The starting design is a 69-residue helical minibinder, set against a hemerythrin HHE cation-binding protein from Pseudomonadota.

Target sequence: MKRSPVLLTLSREHHRALVLALRIARCHDGAGQAALRHSVPRIFRDELVPHFQEEEQGVLPQLVMAGESALVQRTLEEHRQMRDLVARLESGDLSSLKPFAILLKAHIQFEERELFATAQAVLPSHYLDQHD

Starting design: EESEEKKLIKIFFKLAELYRNGDPRNYKYIVKAFEKLYKELKEKFKDSESYPLIAILRTLIKIADKKLQ

In silico complex, binder last:
Amino acid sequence: MKRSPVLLTLSREHHRALVLALRIARCHDGAGQAALRHSVPRIFRDELVPHFQEEEQGVLPQLVMAGESALVQRTLEEHRQMRDLVARLESGDLSSLKPFAILLKAHIQFEERELFATAQAVLPSHYLDQHD
Amino acid sequence: EESEEKKLIKIFFKLAELYRNGDPRNYKYIVKAFEKLYKELKEKFKDSESYPLIAILRTLIKIADKKLQ
């Protein structure tokens, strides 16, 4: 099933985020984790935060208007949890790396399988067919 | 103890539910409540980019203002 342009844009950004989650999950040595301590917050700020903001300013308000408040609440809570984990990582807590990777992968799966599938089914076509 | 953020999230979703139920007599009061919540969030959380509820509220107020016109 092909997705509308609004959701395709968001889905393409998920590919890069999954690559990041995989890089973290495959890193088992201290030197690599120390390097990720610096690169993960930078990638999060430059790529994931804008992605979250796009969702928060576009599809999530539309889903609230469509009555999908439970899905929106879960999305916002997972966004908040990831922001908290990155803040802990920035403060030097390397133990937040693996939880962040696990949450990021699960969050992307939730968005693809549940959030975006619901958005495609219930949101008006004139919103979904917008092009960036 | 429940955080200030969690309390405001609960208020937001309650207002969204009331707005969605579609009673036109309530629309202007609910929009005013959204605006009040938006101002409270901005005052308490000065970095509005860090609190996604602010972005959602801004968008919902814009949508609701179009319906009132």

The binder leans on a mostly helical patch of the target with its first and third helices. From helix 1, F13 rests against target S69, V72 and Q73, Y19 against target M65, and R20 against target G67. From helix 3, P52, I56 and L60 cover target E56, P61, M65 and L76 between them, while T59 lies on target P61 and hydrogen-bonds to the backbone of target Q57.

All structures and binding effects here are computed, not measured, and may be mistaken. Each mutant is built from the working design, the best so far, and compared with it. Residues are the binder's unless marked as the target's.

## Mutant 1

Q: E2 has no stable contact, and I56 sits against target E56, P61 and L76. What does E2→R + I56→V do?

A: The modelled interface improves, and this becomes the working design. V56 keeps the same partners, while R2 lies near the like charge of target R80. Elsewhere, S50 and P52 reach target R83, and I63 meets target M65. The smaller valine may let helix 3 settle better, though neither mutation is tested alone.

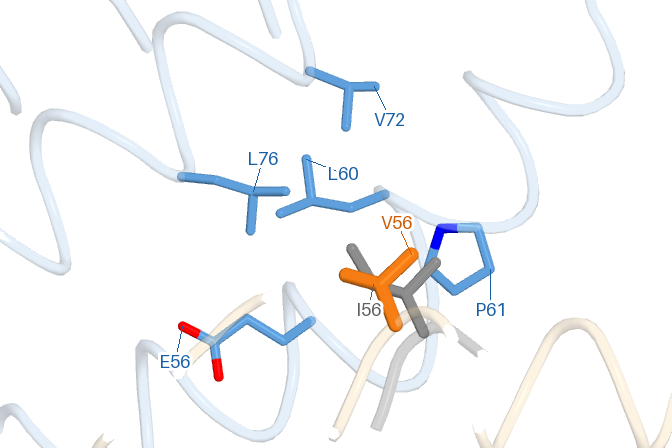
I56→V beside target E56, P61 and L76, with the old side chain gray, the new one orange and target residues blue. Here and below, any dashes link polar atoms that lie close in one sampled model; the text counts only contacts that most of the models share.

## Mutant 2

Q: R2 is near target R80, E5 forms a salt bridge with it, S50 has a backbone hydrogen bond to target R83, and V56 touches target E56, P61 and L76. How does R2→E + E5→N + S50→W + V56→Y fare?

A: It ranks far lower, and no reliable binding pose emerges. Asparagine cannot form the salt bridge and the two large rings may crowd the interface, but the causes cannot be separated.

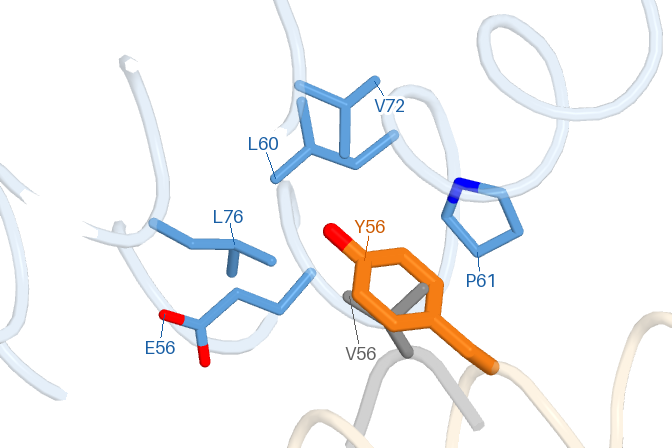
V56→Y with target E56, L60, P61, V72 and L76.

## Mutant 3

Q: E5 pairs with target R80, and P52 nestles against target E56, L76, R80 and R83. What follows from E5→Q + P52→S?

A: The mutant scores below the working design and cannot be placed with confidence. Losing either the charge pair or proline's rigid, nonpolar ring could be responsible.

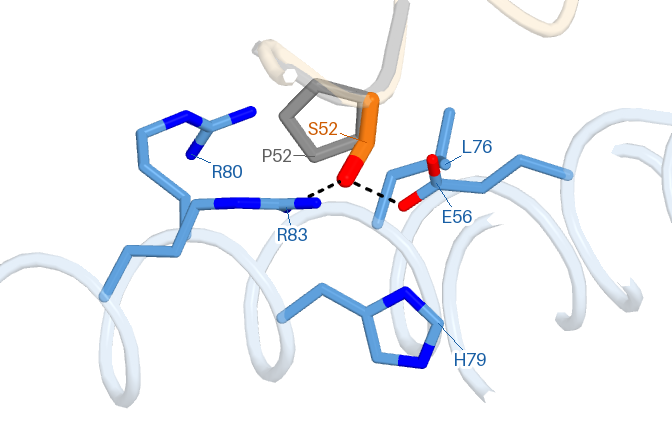
P52→S among target E56, L76, R80 and R83.

## Mutant 4

Q: F13 lies against target S69, V72 and Q73. What happens when F13→Y adds a hydroxyl?

A: The result is inferior by the score. Its pose is uncertain, so there are no dependable contacts to explain the drop.

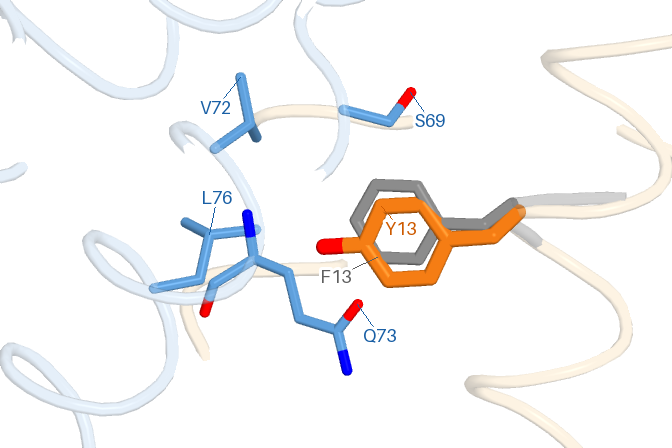
F13→Y next to target S69, V72, Q73 and L76.

## Mutant 5

Q: I9 only grazes target Q73, which F13 touches along with target S69 and V72. What about I9→E + F13→Y?

A: The pair is predicted to stabilize the complex greatly, and both mutations are carried forward. E9 still just grazes target Q73, and Y13 keeps target S69 and Q73. F12, R20 and L53 gain target V64, A66 and L76 respectively, while P52 loses target R83 and I63 loses target M65.

Only I9→E separates this from mutant 4, so position 9 matters, at least alongside Y13. A polar side chain may suit this rim position better than isoleucine, though its own contacts do not explain the gain.

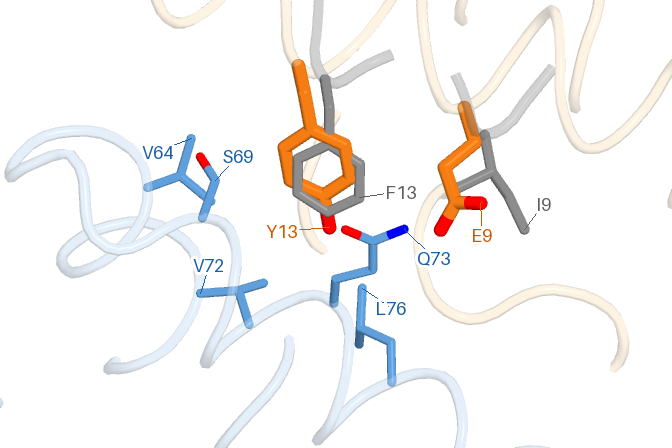
F13→Y and I9→E near target V64, S69, V72, Q73 and L76.

## Mutant 6

Q: E9 skims target Q73, S48 and E49 skim target R83, and L60 rests on target P61 and M65. How does E9→A + S48→G + E49→D + L60→G compare?

A: The modelled interface deteriorates sharply. A9, G48 and D49 make no lasting contact, and G60 hardly reaches leucine's partners. Despite some new contacts with target V64 and M65, Y51 and P52 lose target R80. A likely contributor is glycine at 60, which removes nonpolar surface and tends to weaken a helix.

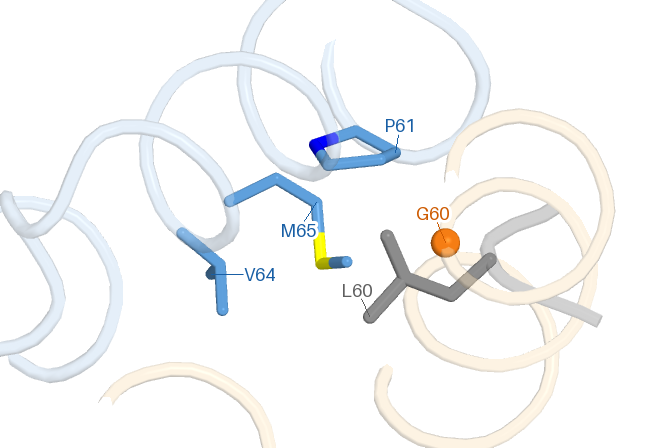
L60→G facing target P61, V64 and M65.

## Mutant 7

Q: P52 touches target E56 and R80, while T59 lies on target P61 and hydrogen-bonds to the backbone of target Q57. What does P52→A + T59→A do?

A: It scores far below the working design. A52 keeps only target E56, A59 keeps only target P61, and E5's salt bridge to target R80 disappears. Alanine supplies neither proline's ring nor threonine's hydroxyl, and either loss could matter.

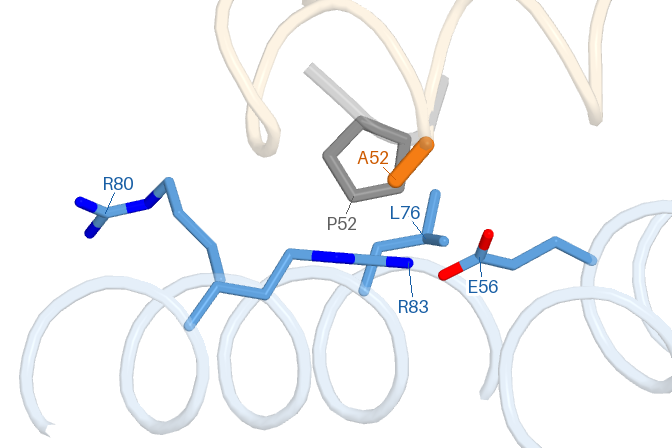
P52→A with target E56, L76, R80 and R83.

## Mutant 8

Q: E9 and I63 only brush target Q73 and Q62, respectively. Where does E9→Y + I63→D rank?

A: Much lower. Y9 reaches target L76, but D63 just skims target M65 and T59 no longer rests against target Q57. Aspartate may be a poor neighbor for methionine, or the ring may shift the fit. An added contact need not mean a better design.

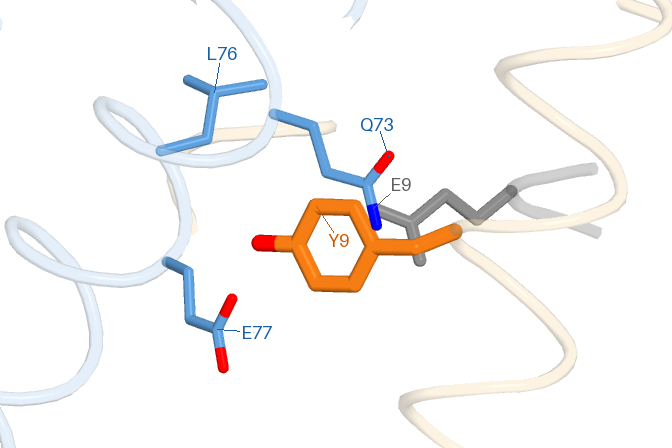
E9→Y near target Q73, L76 and E77.

## Mutant 9

Q: Y13 touches target S69 and Q73, and R20 lies along target M65, A66 and G67. S48 and S50 graze target R83 and R80. What comes of Y13→L + R20→H + S48→G + S50→E?

A: The set is predicted to destabilize the complex severely. L13 keeps tyrosine's partners, H20 hydrogen-bonds to the backbone of target M65, G48 loses contact and E50 brushes target Q53. E9 replaces E5 as the partner of target R80 but also nears the like charge of target E77. P52 loses target R80 and L53 loses target L76, suggesting a shifted fit that no one mutation can be blamed for.

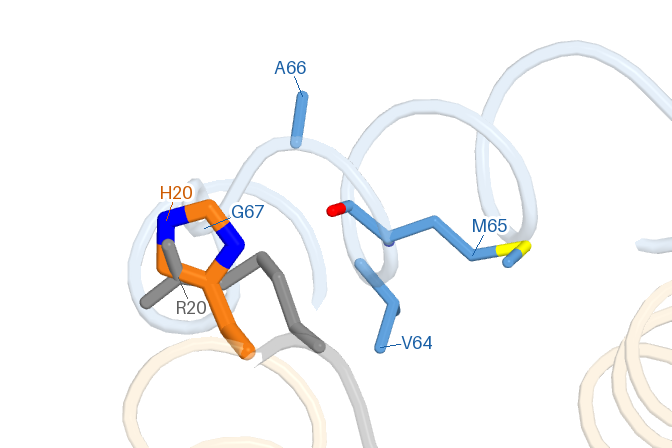
R20→H beside target V64, M65, A66 and G67.

## Mutant 10

Q: Y19 leans on target M65. What is the effect of Y19→E alone?

A: The mutant is far inferior by the score, with no trustworthy pose. A carboxylate is probably a poor substitute for an aromatic ring against methionine, and the ring may also support the binder's own fold.

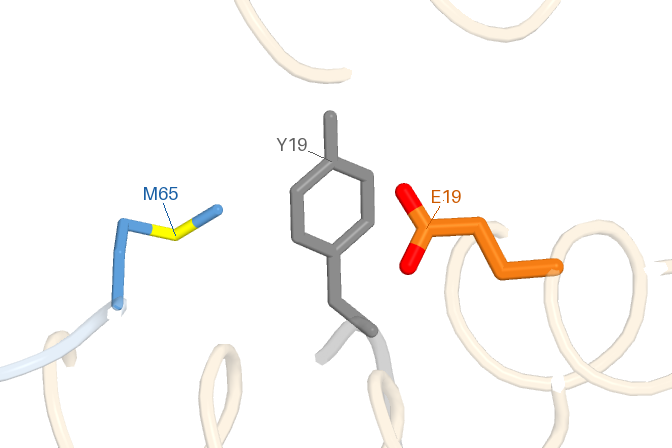
Y19→E by target M65, with the mutant laid onto the earlier design's pose.

## Mutant 11

Q: R20 spans target M65, A66 and G67, and T59 hydrogen-bonds to the backbone of target Q57. How does R20→H + T59→R do?

A: It ranks lower. H20 touches only target G67, and R59 keeps target P61 without the hydrogen bond. Y51 and P52 lose target R80, although P52 gains target L76 and I63 gains target M65. Arginine's reach at 20 and threonine's hydroxyl at 59 may each be useful.

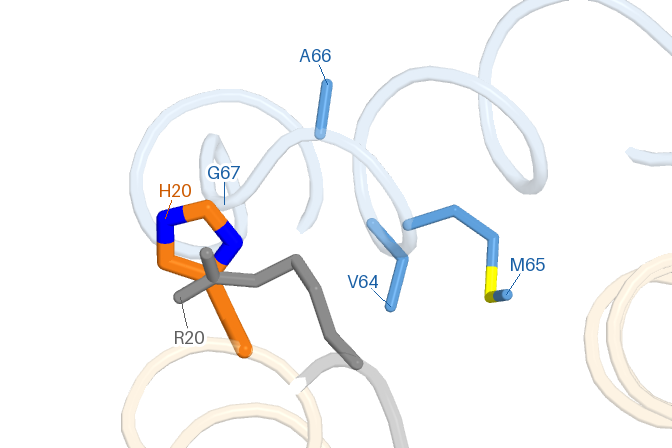
R20→H against target V64, M65, A66 and G67.

## Mutant 12

Q: Y13 meets target S69 and Q73, E49 grazes target V49, Q53 and R83, Y51 lies against target R80, and V56 touches target E56, P61 and L76. What does Y13→E + E49→Q + Y51→D + V56→L bring?

A: The modelled interface deteriorates badly, leaving the binder's placement unresolved. Exchanging two contacting rings for acids is a plausible cause, and leucine may fit valine's space poorly.

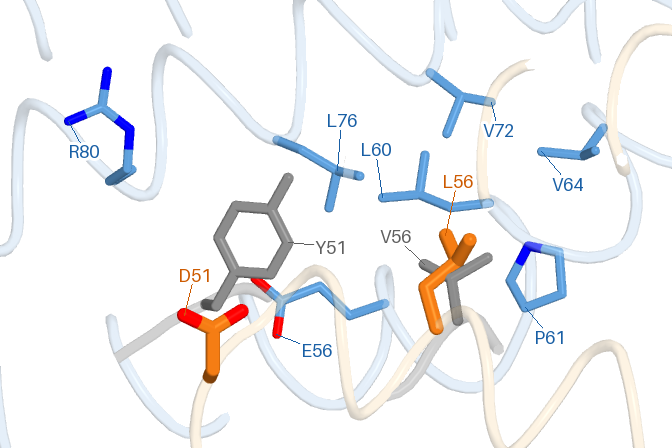
V56→L and Y51→D amid target E56, P61, L76 and R80.

## Mutant 13

Q: E49 and S50 lightly touch the target around R83 and R80, P52 meets target E56 and R80, and T59 hydrogen-bonds to target Q57. What about E49→D + S50→G + P52→A + T59→G?

A: This scores well below the working design, by a wide margin. D49 skims target R83, G50 loses contact, A52 keeps only target E56, and G59 has no hydrogen bond. I63 gains contacts around target P61, but E5 and Y51 lose target R80. The smaller side chains seem to loosen the hold on that arginine.

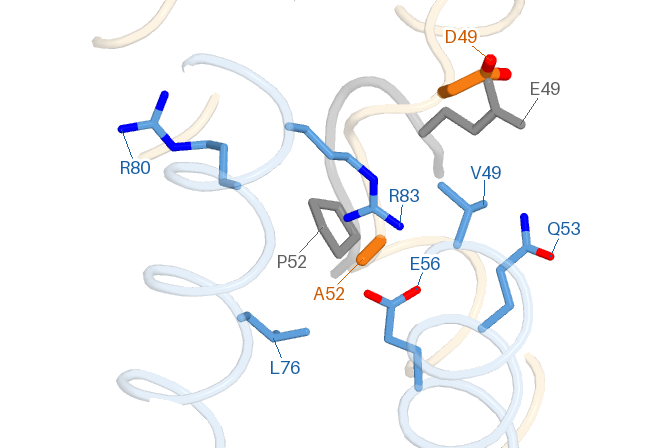
P52→A and E49→D near target Q53, E56, L76, R80 and R83.

## Mutant 14

Q: Y13 rests on target S69 and Q73, and L53 on target L76. How does Y13→K + L53→I compare?

A: It is predicted to destabilize the complex greatly, and its pose is unreliable. Lysine lacks the ring's flat face, and isoleucine branches closer to the backbone than leucine. Either could spoil the fit.

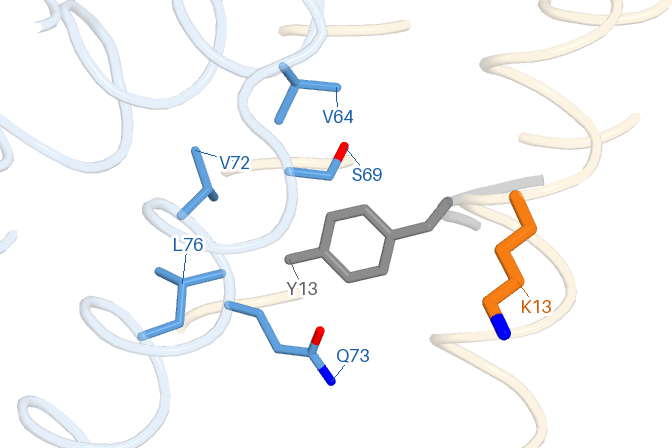
Y13→K near target S69, V72, Q73 and L76, with the mutant laid onto the earlier design's pose.

## Mutant 15

Q: P52 sits against target E56 and R80. What does P52→A do by itself?

A: The mutant ranks far lower. A52 retains only target E56, while E5 and Y51 lose target R80 and L53 loses target L76. Proline probably shapes the start of helix 3 and so positions its neighbors. This mutation could be enough to account for mutants 7 and 13.

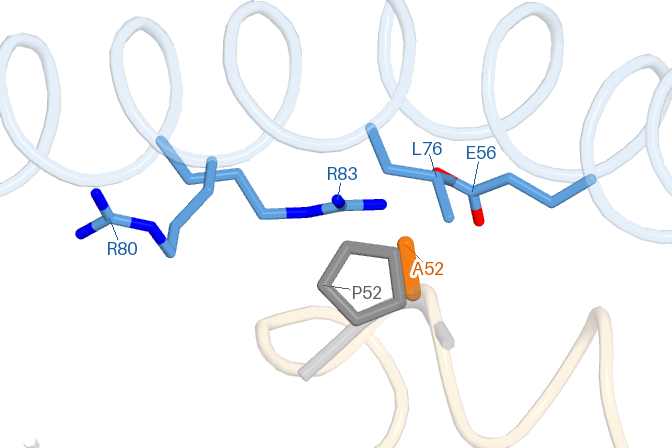
P52→A facing target E56, L76, R80 and R83.

## Mutant 16

Q: E5 forms a salt bridge with target R80, and Y13 covers target S69 and Q73. What is the result of E5→Q + Y13→N?

A: It is markedly inferior by the score, with a large drop. Q5 merely brushes target R80, and N13 hydrogen-bonds to target Q73. One new hydrogen bond apparently cannot repay the loss of both a charge pair and a broad ring.

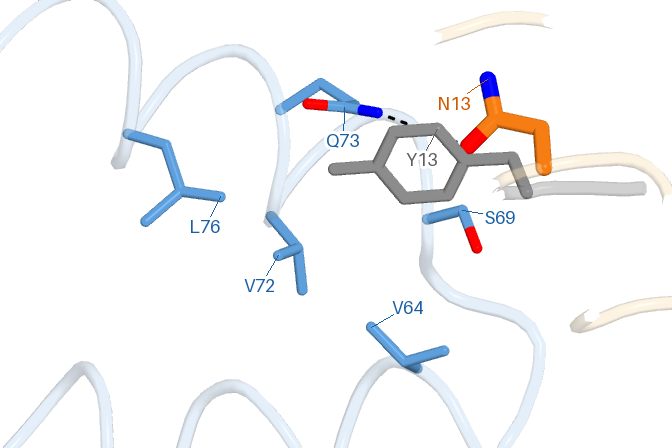
Y13→N with target V64, S69, V72, Q73 and L76.

## Mutant 17

Q: S50 grazes target R80, and L60 lies on target P61 and M65. How does S50→M + L60→E fare?

A: It scores far below the working design and yields no convincing pose. Burying a charge against proline and methionine is the likeliest cost, though M50 may contribute.

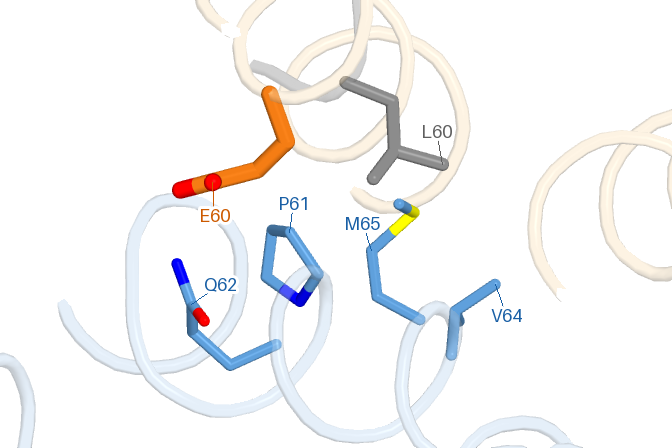
L60→E near target P61, Q62, V64 and M65, with the mutant laid onto the earlier design's pose.

## Mutant 18

Q: E9 makes only glancing contact with target Q73. What happens when E9→K reverses its charge?

A: The mutant ranks higher and becomes the working design. K9 touches target Q73 just as lightly, so the contacts offer no explanation. Position 9 evidently needs no negative charge. It may favor a long polar side chain, with lysine better suited to nearby target E77.

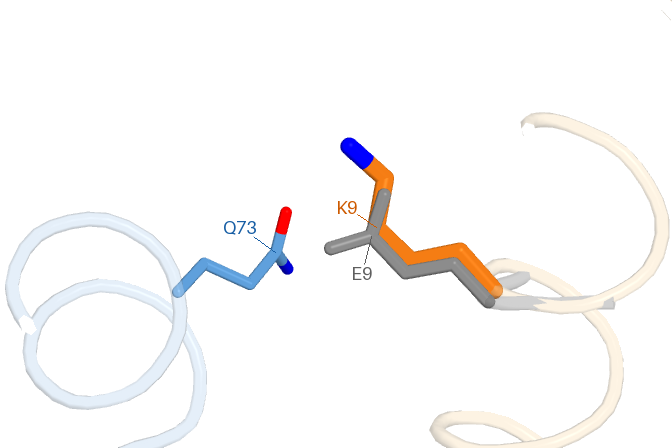
E9→K beside target Q73.

## Mutant 19

Q: E35 makes no stable contact, E49 brushes target Q53 and R83, A55 brushes target E56 and Q57, and L60 rests on target P61 and M65. What does E35→K + E49→D + A55→R + L60→I do?

A: The modelled interface improves, and all four mutations are kept. K35 stays clear of the target. D49 hydrogen-bonds to target Q53 and forms a salt bridge with target R83. R55 lies along target Q53 and Q57 and pairs with target E56, while I60 adds target V64 to leucine's partners.

The new charge pairs may outweigh the like charges that come with them, D49 near target E56 and R55 near target R83. No mutation is isolated here, and D49 also appears in two low-ranking mutants, so its value may depend on its neighbors.

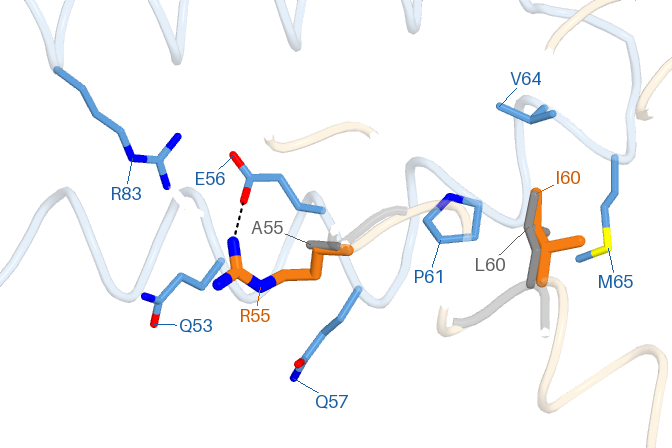
L60→I and A55→R with target Q53, E56, Q57, P61, V64, M65 and R83.

## The final design

Mutant 19 is the best overall, ranking far higher than the start with a confidently predicted interface. It carries E2→R + I9→K + F13→Y + E35→K + E49→D + A55→R + I56→V + L60→I.

Final sequence: ERSEEKKLKKIFYKLAELYRNGDPRNYKYIVKAFKKLYKELKEKFKDSDSYPLIRVLRTIIKIADKKLQ

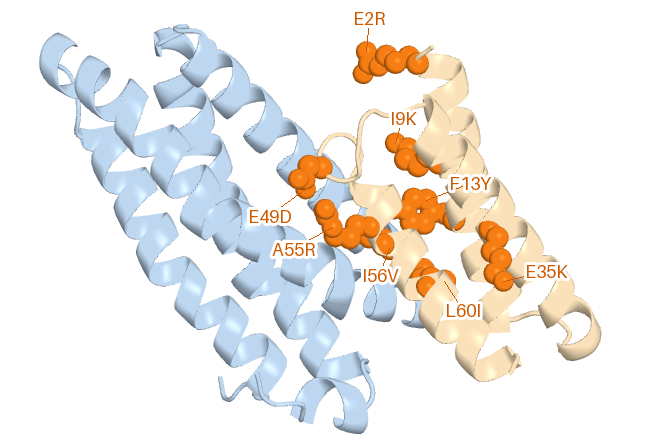
The whole final complex, with the target pale blue, the binder pale orange and side chains that differ from the start as orange spheres.

## What this target wants

The predictions favor a nonpolar center over target P61, V64, M65 and L76, supplied by F12, L53, V56, I60 and I63. Proline at 52 and tyrosine at 19 have the clearest support, since a single replacement of either is very costly. Helix 1 also contributes an aromatic ring at 13 against target S69 and Q73, and arginine's long side chain at 20 along target M65 to G67.

Around that center, they favor polar partners: E5 for target R80, which Y51 also touches, D49 for target Q53 and R83, R55 for target E56, and T59 for the backbone of target Q57. These preferences rest on combined mutations and are less certain. Position 9 does best with lysine among those tried, despite hardly touching the target.

The predictions argue against acids at 19, 60 or 63 near target M65, trimming 52, 59 or 60 to alanine or glycine, removing the ring at 13 or the charge at 5, and putting a bulky ring at 56. Most of these changes come in groups, so treat them as cautions, and judge each mutation in the design that carries it.